# Side-chain replacements in a minibinder against a cobalamin-binding domain

The target was the cobalamin-binding domain of a Flavobacteriaceae methylmalonyl-CoA mutase.

Target sequence: MYNKEIKDDASLKKAQELADIFAEQEGRRPRIMIAEMGKASHDHGTKILATGFADVGFDVDIGSLFQTAKEVAKQAIENDVHVLGISVQIIDYKTLVPQIIEELKKYGCDYIMVIVCGVIPKQDYPFLLNVGTTCIFDPDTKISDTAIEILEILIE

Starting binder: PLLEVLAQLNIRPRLTSRFVAELTDAQQRAIAAEARKYAPIWKRMSREGRRRVKIKLRRAVLTAYYENQ

Structure prediction before any mutation:
Amino acid sequence: MYNKEIKDDASLKKAQELADIFAEQEGRRPRIMIAEMGKASHDHGTKILATGFADVGFDVDIGSLFQTAKEVAKQAIENDVHVLGISVQIIDYKTLVPQIIEELKKYGCDYIMVIVCGVIPKQDYPFLLNVGTTCIFDPDTKISDTAIEILEILIE
Amino acid sequence: PLLEVLAQLNIRPRLTSRFVAELTDAQQRAIAAEARKYAPIWKRMSREGRRRVKIKLRRAVLTAYYENQ
Repeated sequence: MYNKEIKDDASLKKAQELADIFAEQEGRRPRIMIAEMGKASHDHGTKILATGFADVGFDVDIGSLFQTAKEVAKQAIENDVHVLGISVQIIDYKTLVPQIIEELKKYGCDYIMVIVCGVIPKQDYPFLLNVGTTCIFDPDTKISDTAIEILEILIE
Repeated sequence: PLLEVLAQLNIRPRLTSRFVAELTDAQQRAIAAEARKYAPIWKRMSREGRRRVKIKLRRAVLTAYYENQ
């Protein structure tokens, strides 16, 4: 459901510049895993998210269908991602997001930045932030703007 | 003030300033007190340690902001 980026968008160019700065500092591209839990197939929104972050200059991993919270956390850890994006649509995010974050904490990998992508009632934002979500990204937010926020945290 | 301490920790994202402006004085003082714990050790922390603190403080600002909404 996310809007497609305009190629000459100033936010996209800014995000690409920050991704290049991060890569120089880090020694590799910023890497995001997009987890889409509880689905029989990946939807259009997952493709738009993956393409949008790739256009910024992220390496993008997409999680397997029907992953458990443990499997999502394990893949993020094994791939040494900087960001884990949890795409919510029809899942119980109030149960699954805390479980994923607790799995990351169990392995000392809570430096992996967790973001939630999707339509979330505003009343649930404090809950998600309090359990460990760094930011919540709705379909009306440009992917490039989210990438800028992420990269400004990650860059030294 | 909170923005001053965040600047000491090299935390000046374009988004955080907007959210801080909407916080009460009590919220700002509480988050600033937490942030001040890291100032003496900031240069000694690992890169990953500094990222953890940045994430924690941003979450605290956003949590307070959305609790006011």

All structures and effects on binding were computed predictions, not measurements.

## 1. p.Glu67Arg

The predicted verdict on p.Glu67Arg, in the binder's fourth helix, was neutral. Both side chains rested against target Pro126, suggesting that this contact was indifferent to charge. The starting design remained the running best.

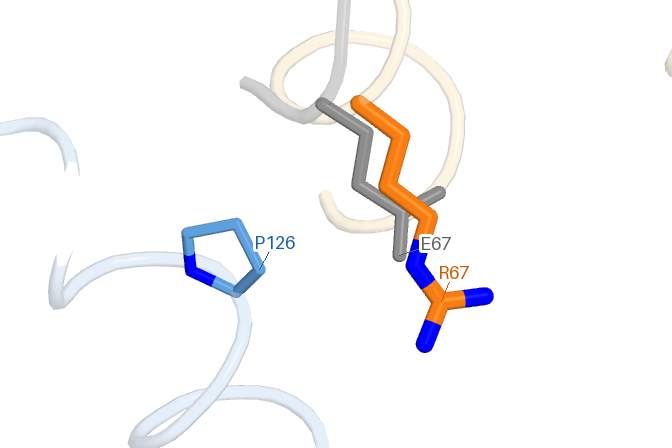
p.Glu67Arg beside target Pro126, with the old side chain gray, the new one orange and target residues blue. Only one of the repeated predictions is pictured each time, with dashes for its possible hydrogen bonds; some don't hold up in repeat predictions, and the text doesn't count them.

## 2. p.Arg52Asn

What p.Arg52Asn produced in the model was essentially unaltered binding. Arginine had formed a salt bridge with target Asp110, hydrogen-bonded to the Gly108 backbone and touched Tyr111. Asparagine made no steady contact, so these links to the target loop appeared dispensable.

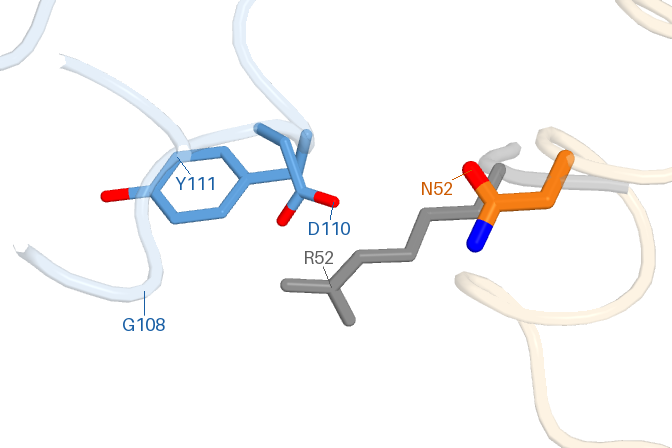
p.Arg52Asn with target Gly108, Asp110 and Tyr111.

## 3. p.Ile55Val

The replacement p.Ile55Val was predicted to leave complex formation unaffected. Isoleucine had lain against target Met113 and Thr134; the shorter valine kept only Thr134. Isoleucine's contact with the methionine therefore seemed to contribute little.

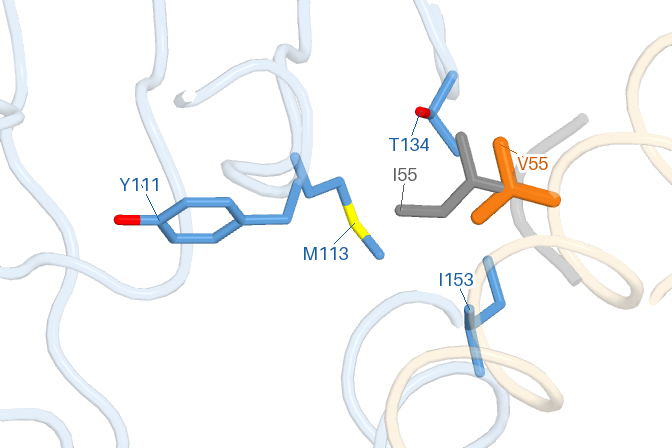
p.Ile55Val with target Tyr111, Met113, Thr134 and Ile153.

## 4. p.Tyr66Ala

With the running best as the baseline, p.Tyr66Ala lowered predicted affinity. Tyrosine had covered Tyr125, Pro126 and Leu129 on a target helix. The variant could not be placed reliably, so its contacts were unknown, but a methyl group was probably too small to cover this hydrophobic patch.

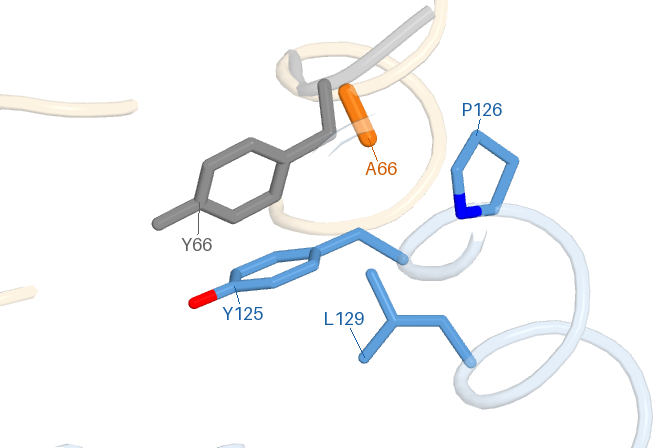
p.Tyr66Ala with target Tyr125, Pro126 and Leu129.

## 5. p.Leu15Tyr

For p.Leu15Tyr, in the binder's second helix, the computed verdict was neutral. Tyrosine kept leucine's contact with target Glu149 and added Ile148, while binder Arg14 lost its salt bridge to target Asp145. These changes may have offset each other.

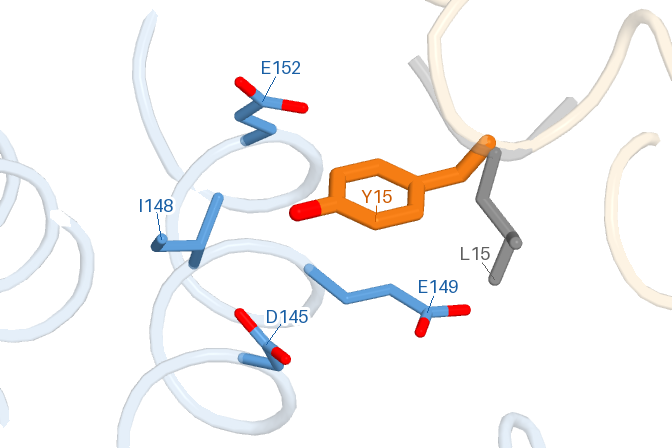
p.Leu15Tyr with target Asp145, Ile148, Glu149 and Glu152.

## 6. p.Ile55Phe

What p.Ile55Phe produced was far tighter predicted binding, and the variant became the running best. Phenylalanine retained target Met113 and Thr134 and also reached Tyr111, Ile153 and Leu154. Its ring probably filled a largely hydrophobic pocket that neither isoleucine nor valine could span.

Elsewhere, binder Arg12 gained a hydrogen bond to the backbone of target Glu152. Binder Arg14 moved its salt bridge from target Asp145 to Glu152, approaching the like charge of target Lys14.

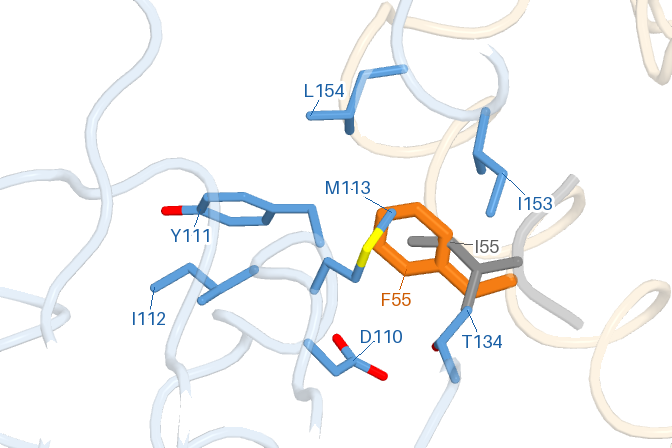
p.Ile55Phe with target Tyr111, Met113, Thr134, Ile153 and Leu154.

## 7. p.Arg51Glu

The replacement p.Arg51Glu was predicted to disfavor complex formation strongly. Arginine had paired with target Glu26 and leaned on Leu154, whereas the variant gave no dependable binding arrangement. Reversing the charge plausibly turned attraction to this acidic surface into repulsion, although lost packing may also have mattered.

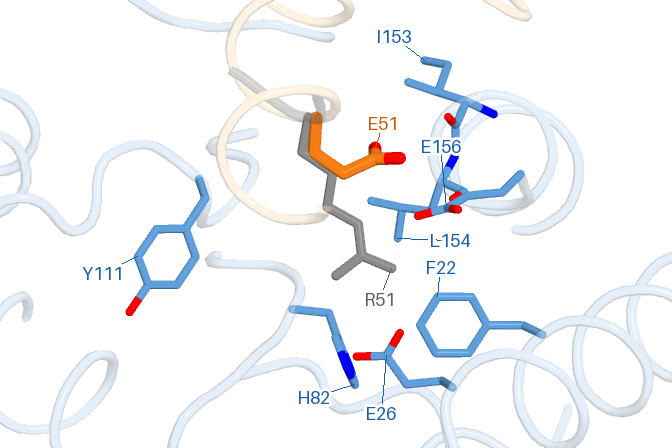
p.Arg51Glu laid onto the earlier design's pose, with target residues including Glu26, Leu154 and Glu156.

## 8. p.Tyr66Phe

Relative to the running best, p.Tyr66Phe kept modelled affinity at baseline. Both rings contacted target Lys122, Tyr125 and Pro126. Given the loss with alanine, the ring rather than its hydroxyl appeared to be the useful part.

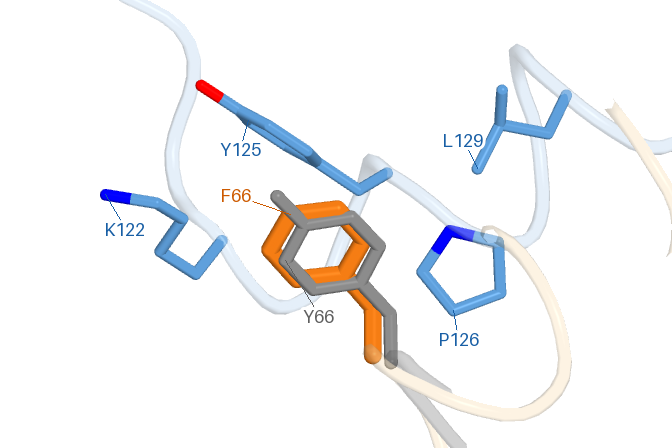
p.Tyr66Phe with target Lys122, Tyr125, Pro126 and Leu129.

## 9. p.Lys54Arg

The predicted verdict on p.Lys54Arg was neutral. Lysine had hydrogen-bonded to the target backbone at Ile153 and Ile155. Arginine bonded at Ile153 and Leu154 and added a salt bridge to the target's last residue, Glu156. Either flexible, positively charged donor seemed adequate.

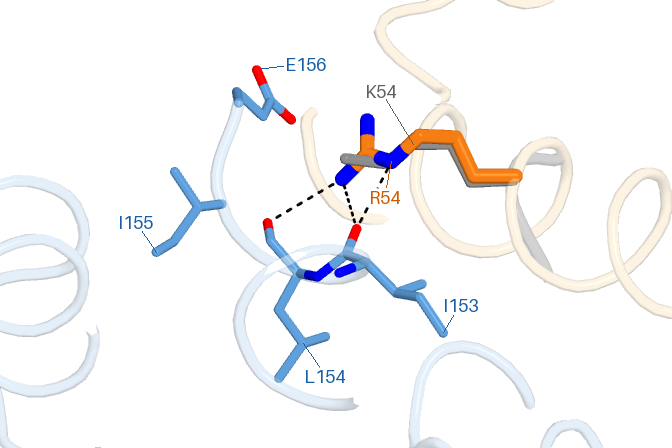
p.Lys54Arg with target Ile153, Leu154, Ile155 and Glu156.

## 10. p.Tyr66Leu

What p.Tyr66Leu produced was weaker predicted binding. Of target Lys122, Tyr125 and Pro126, leucine retained only Tyr125, and binder Arg12 and Leu15 also lost contacts. Hydrophobicity alone thus seemed insufficient on a patch that a broad aromatic face covered better.

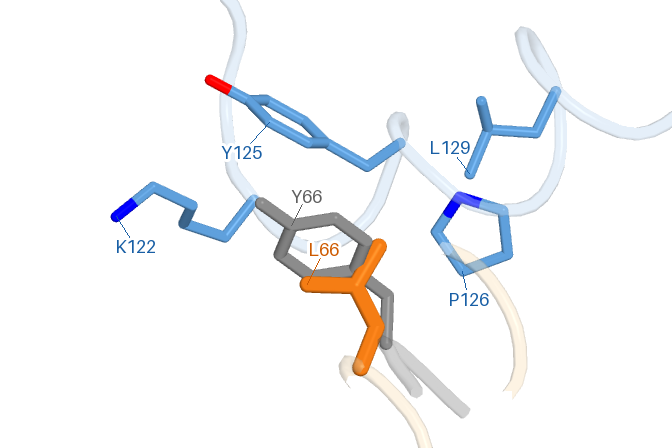
p.Tyr66Leu with target Lys122, Tyr125, Pro126 and Leu129.

## 11. p.Arg59Ala

In the model, p.Arg59Ala left complex formation unaffected. Arginine had stretched along target Leu129, Gly132, Thr133 and Thr134, bonding to the Leu129 backbone; alanine only grazed Leu129 and Thr133. Binder Tyr66 gained contact with target Leu129, perhaps compensating, but the contacts did not clearly explain this tolerance.

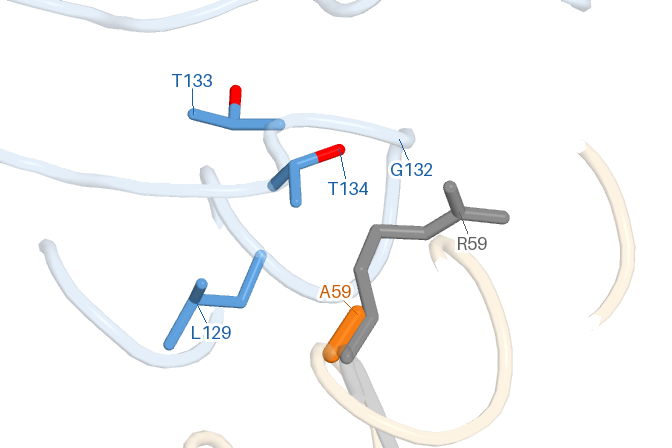
p.Arg59Ala with target Leu129, Gly132, Thr133 and Thr134.

## 12. p.Leu62Trp

Against the running best, p.Leu62Trp held predicted affinity at baseline. Tryptophan, like leucine, touched only target Leu129, so the added bulk found no new partner.

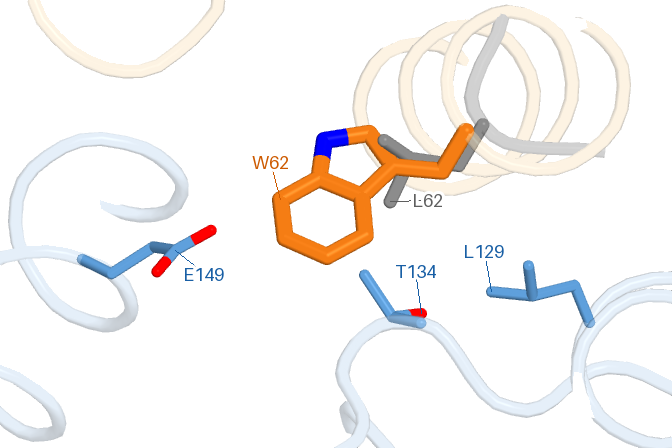
p.Leu62Trp with target Leu129, Thr134 and Glu149.

## 13. p.Lys54Tyr

The computed verdict on p.Lys54Tyr was a large loss. Tyrosine lay against target Ile153 but gave up lysine's hydrogen bonds to the Ile153 and Ile155 backbone. Binder Arg12 also lost its bond to target Glu152. Since arginine had been tolerated, the target's chain end probably favored a flexible cation able to reach its carbonyls.

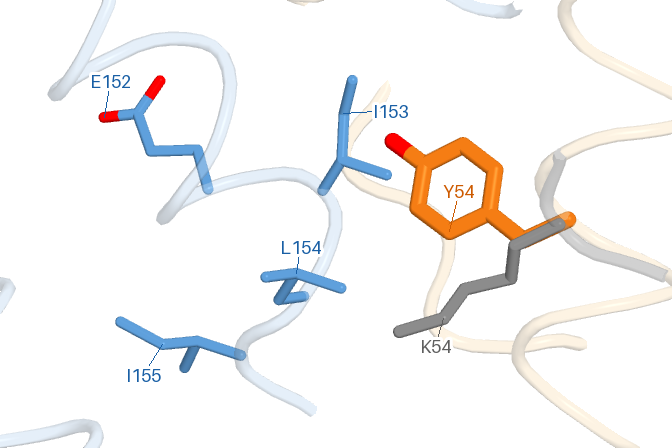
p.Lys54Tyr with target Glu152, Ile153, Leu154 and Ile155.

## 14. p.Leu62Tyr

What p.Leu62Tyr yielded was essentially unchanged predicted binding. Tyrosine preserved the contact with target Leu129 and added a hydrogen bond to Glu149. Binder Arg12 and Arg14, however, lost their links to target Glu152, possibly cancelling any benefit.

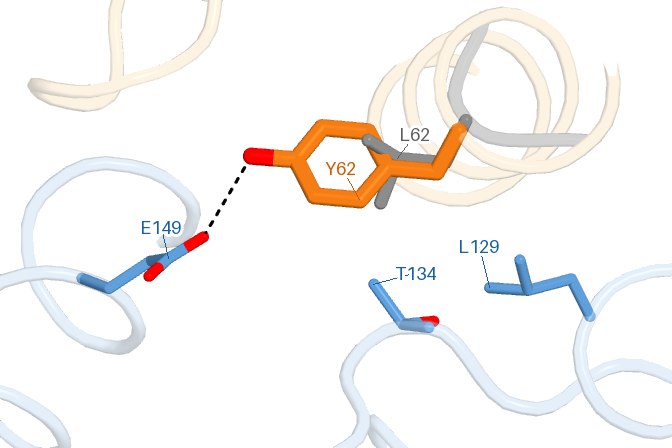
p.Leu62Tyr with target Leu129, Thr134 and Glu149.

## 15. p.Arg58Ile

The replacement p.Arg58Ile was predicted to favor complex formation and joined Phe55 in the running best. Arginine had formed a salt bridge with target Glu149, bonded to the Thr134 backbone and touched Ile153; isoleucine kept only Ile153. Contacts alone did not explain the gain. A compact hydrophobic residue may have been less costly to bury than a charged one.

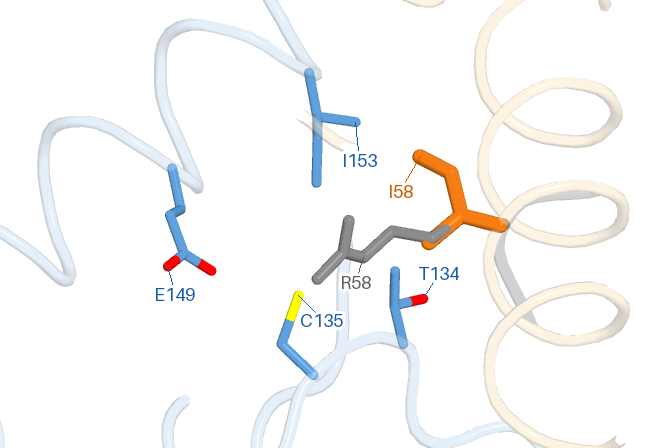
p.Arg58Ile with target Thr134, Cys135, Glu149 and Ile153.

## 16. p.Leu62Lys

With the running best as the baseline, p.Leu62Lys raised predicted affinity and was carried forward. Lysine maintained leucine's packing against target Leu129 while adding a hydrogen bond to the Thr134 backbone and a salt bridge to Glu149.

Binder Arg58 had previously held both polar partners, so the benefit may have depended on its removal. Lysine offered a charge that tryptophan and tyrosine lacked, but those had been tried with Arg58 still present.

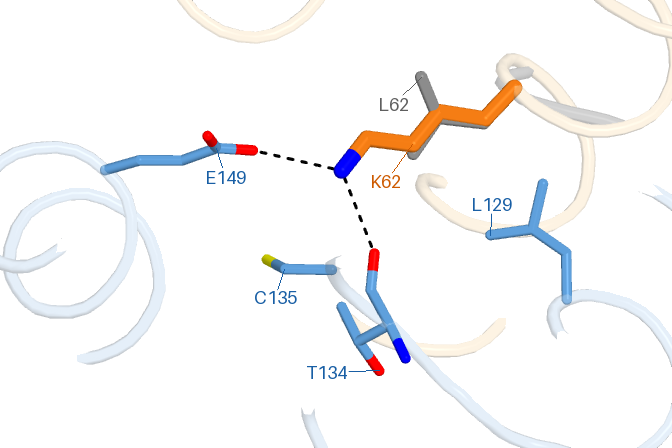
p.Leu62Lys with target Leu129, Thr134, Cys135 and Glu149.

## 17. p.Thr63Ile

For p.Thr63Ile, the predicted verdict was neutral. Contact shifted from target Pro126 to Leu129 and Asn130, and binder Arg59 lost a hydrogen bond to target Thr134, apparently an even exchange.

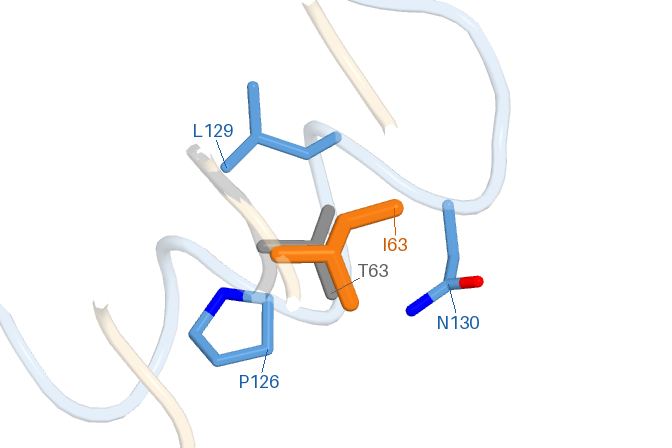
p.Thr63Ile with target Pro126, Leu129 and Asn130.

## 18. p.Arg59Ser

What p.Arg59Ser produced was much the same modelled binding. Serine traded arginine's broad packing and hydrogen bond to target Thr134 for a bond to the Thr133 backbone, and binder Phe55 lost contact with target Thr134. As with alanine, a long side chain appeared unnecessary.

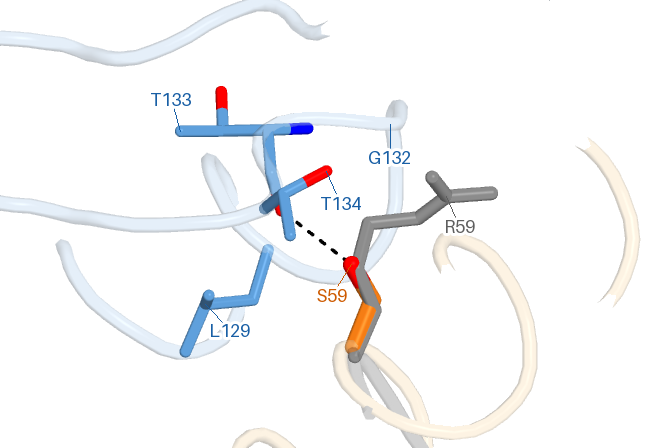
p.Arg59Ser with target Leu129, Gly132, Thr133 and Thr134.

## The final design and the target's preferences

The best design overall carried p.Ile55Phe/p.Arg58Ile/p.Leu62Lys. Its interface was modelled with confidence, and its predicted binding was far better than that of the start.

Final binder: PLLEVLAQLNIRPRLTSRFVAELTDAQQRAIAAEARKYAPIWKRMSREGRRRVKFKLIRAVKTAYYENQ

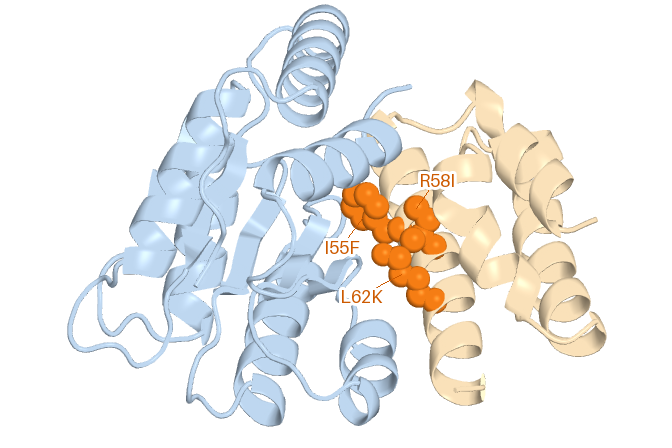
The final complex, with the target pale blue, the binder pale orange and side chains differing from the start as orange spheres.

The predictions favored an interface carried by the binder's fourth helix. Its hydrophobic contacts were best made by phenylalanine at 55, in the pocket lined by target Tyr111, Met113, Thr134, Ile153 and Leu154; isoleucine at 58, against target Ile153; and tyrosine or phenylalanine at 66, over target Tyr125 and Pro126. Around these, positive side chains were preferred: arginine at 51 for target Glu26, lysine or arginine at 54 for the target's terminal backbone, and, alongside binder Ile58, lysine at 62 for target Glu149.

Binder positions 15, 52, 59, 63 and 67 tolerated the replacements tried, without benefit. The predictions argued against glutamate at 51 and tyrosine at 54 most strongly, and also against giving up the aromatic ring at 66.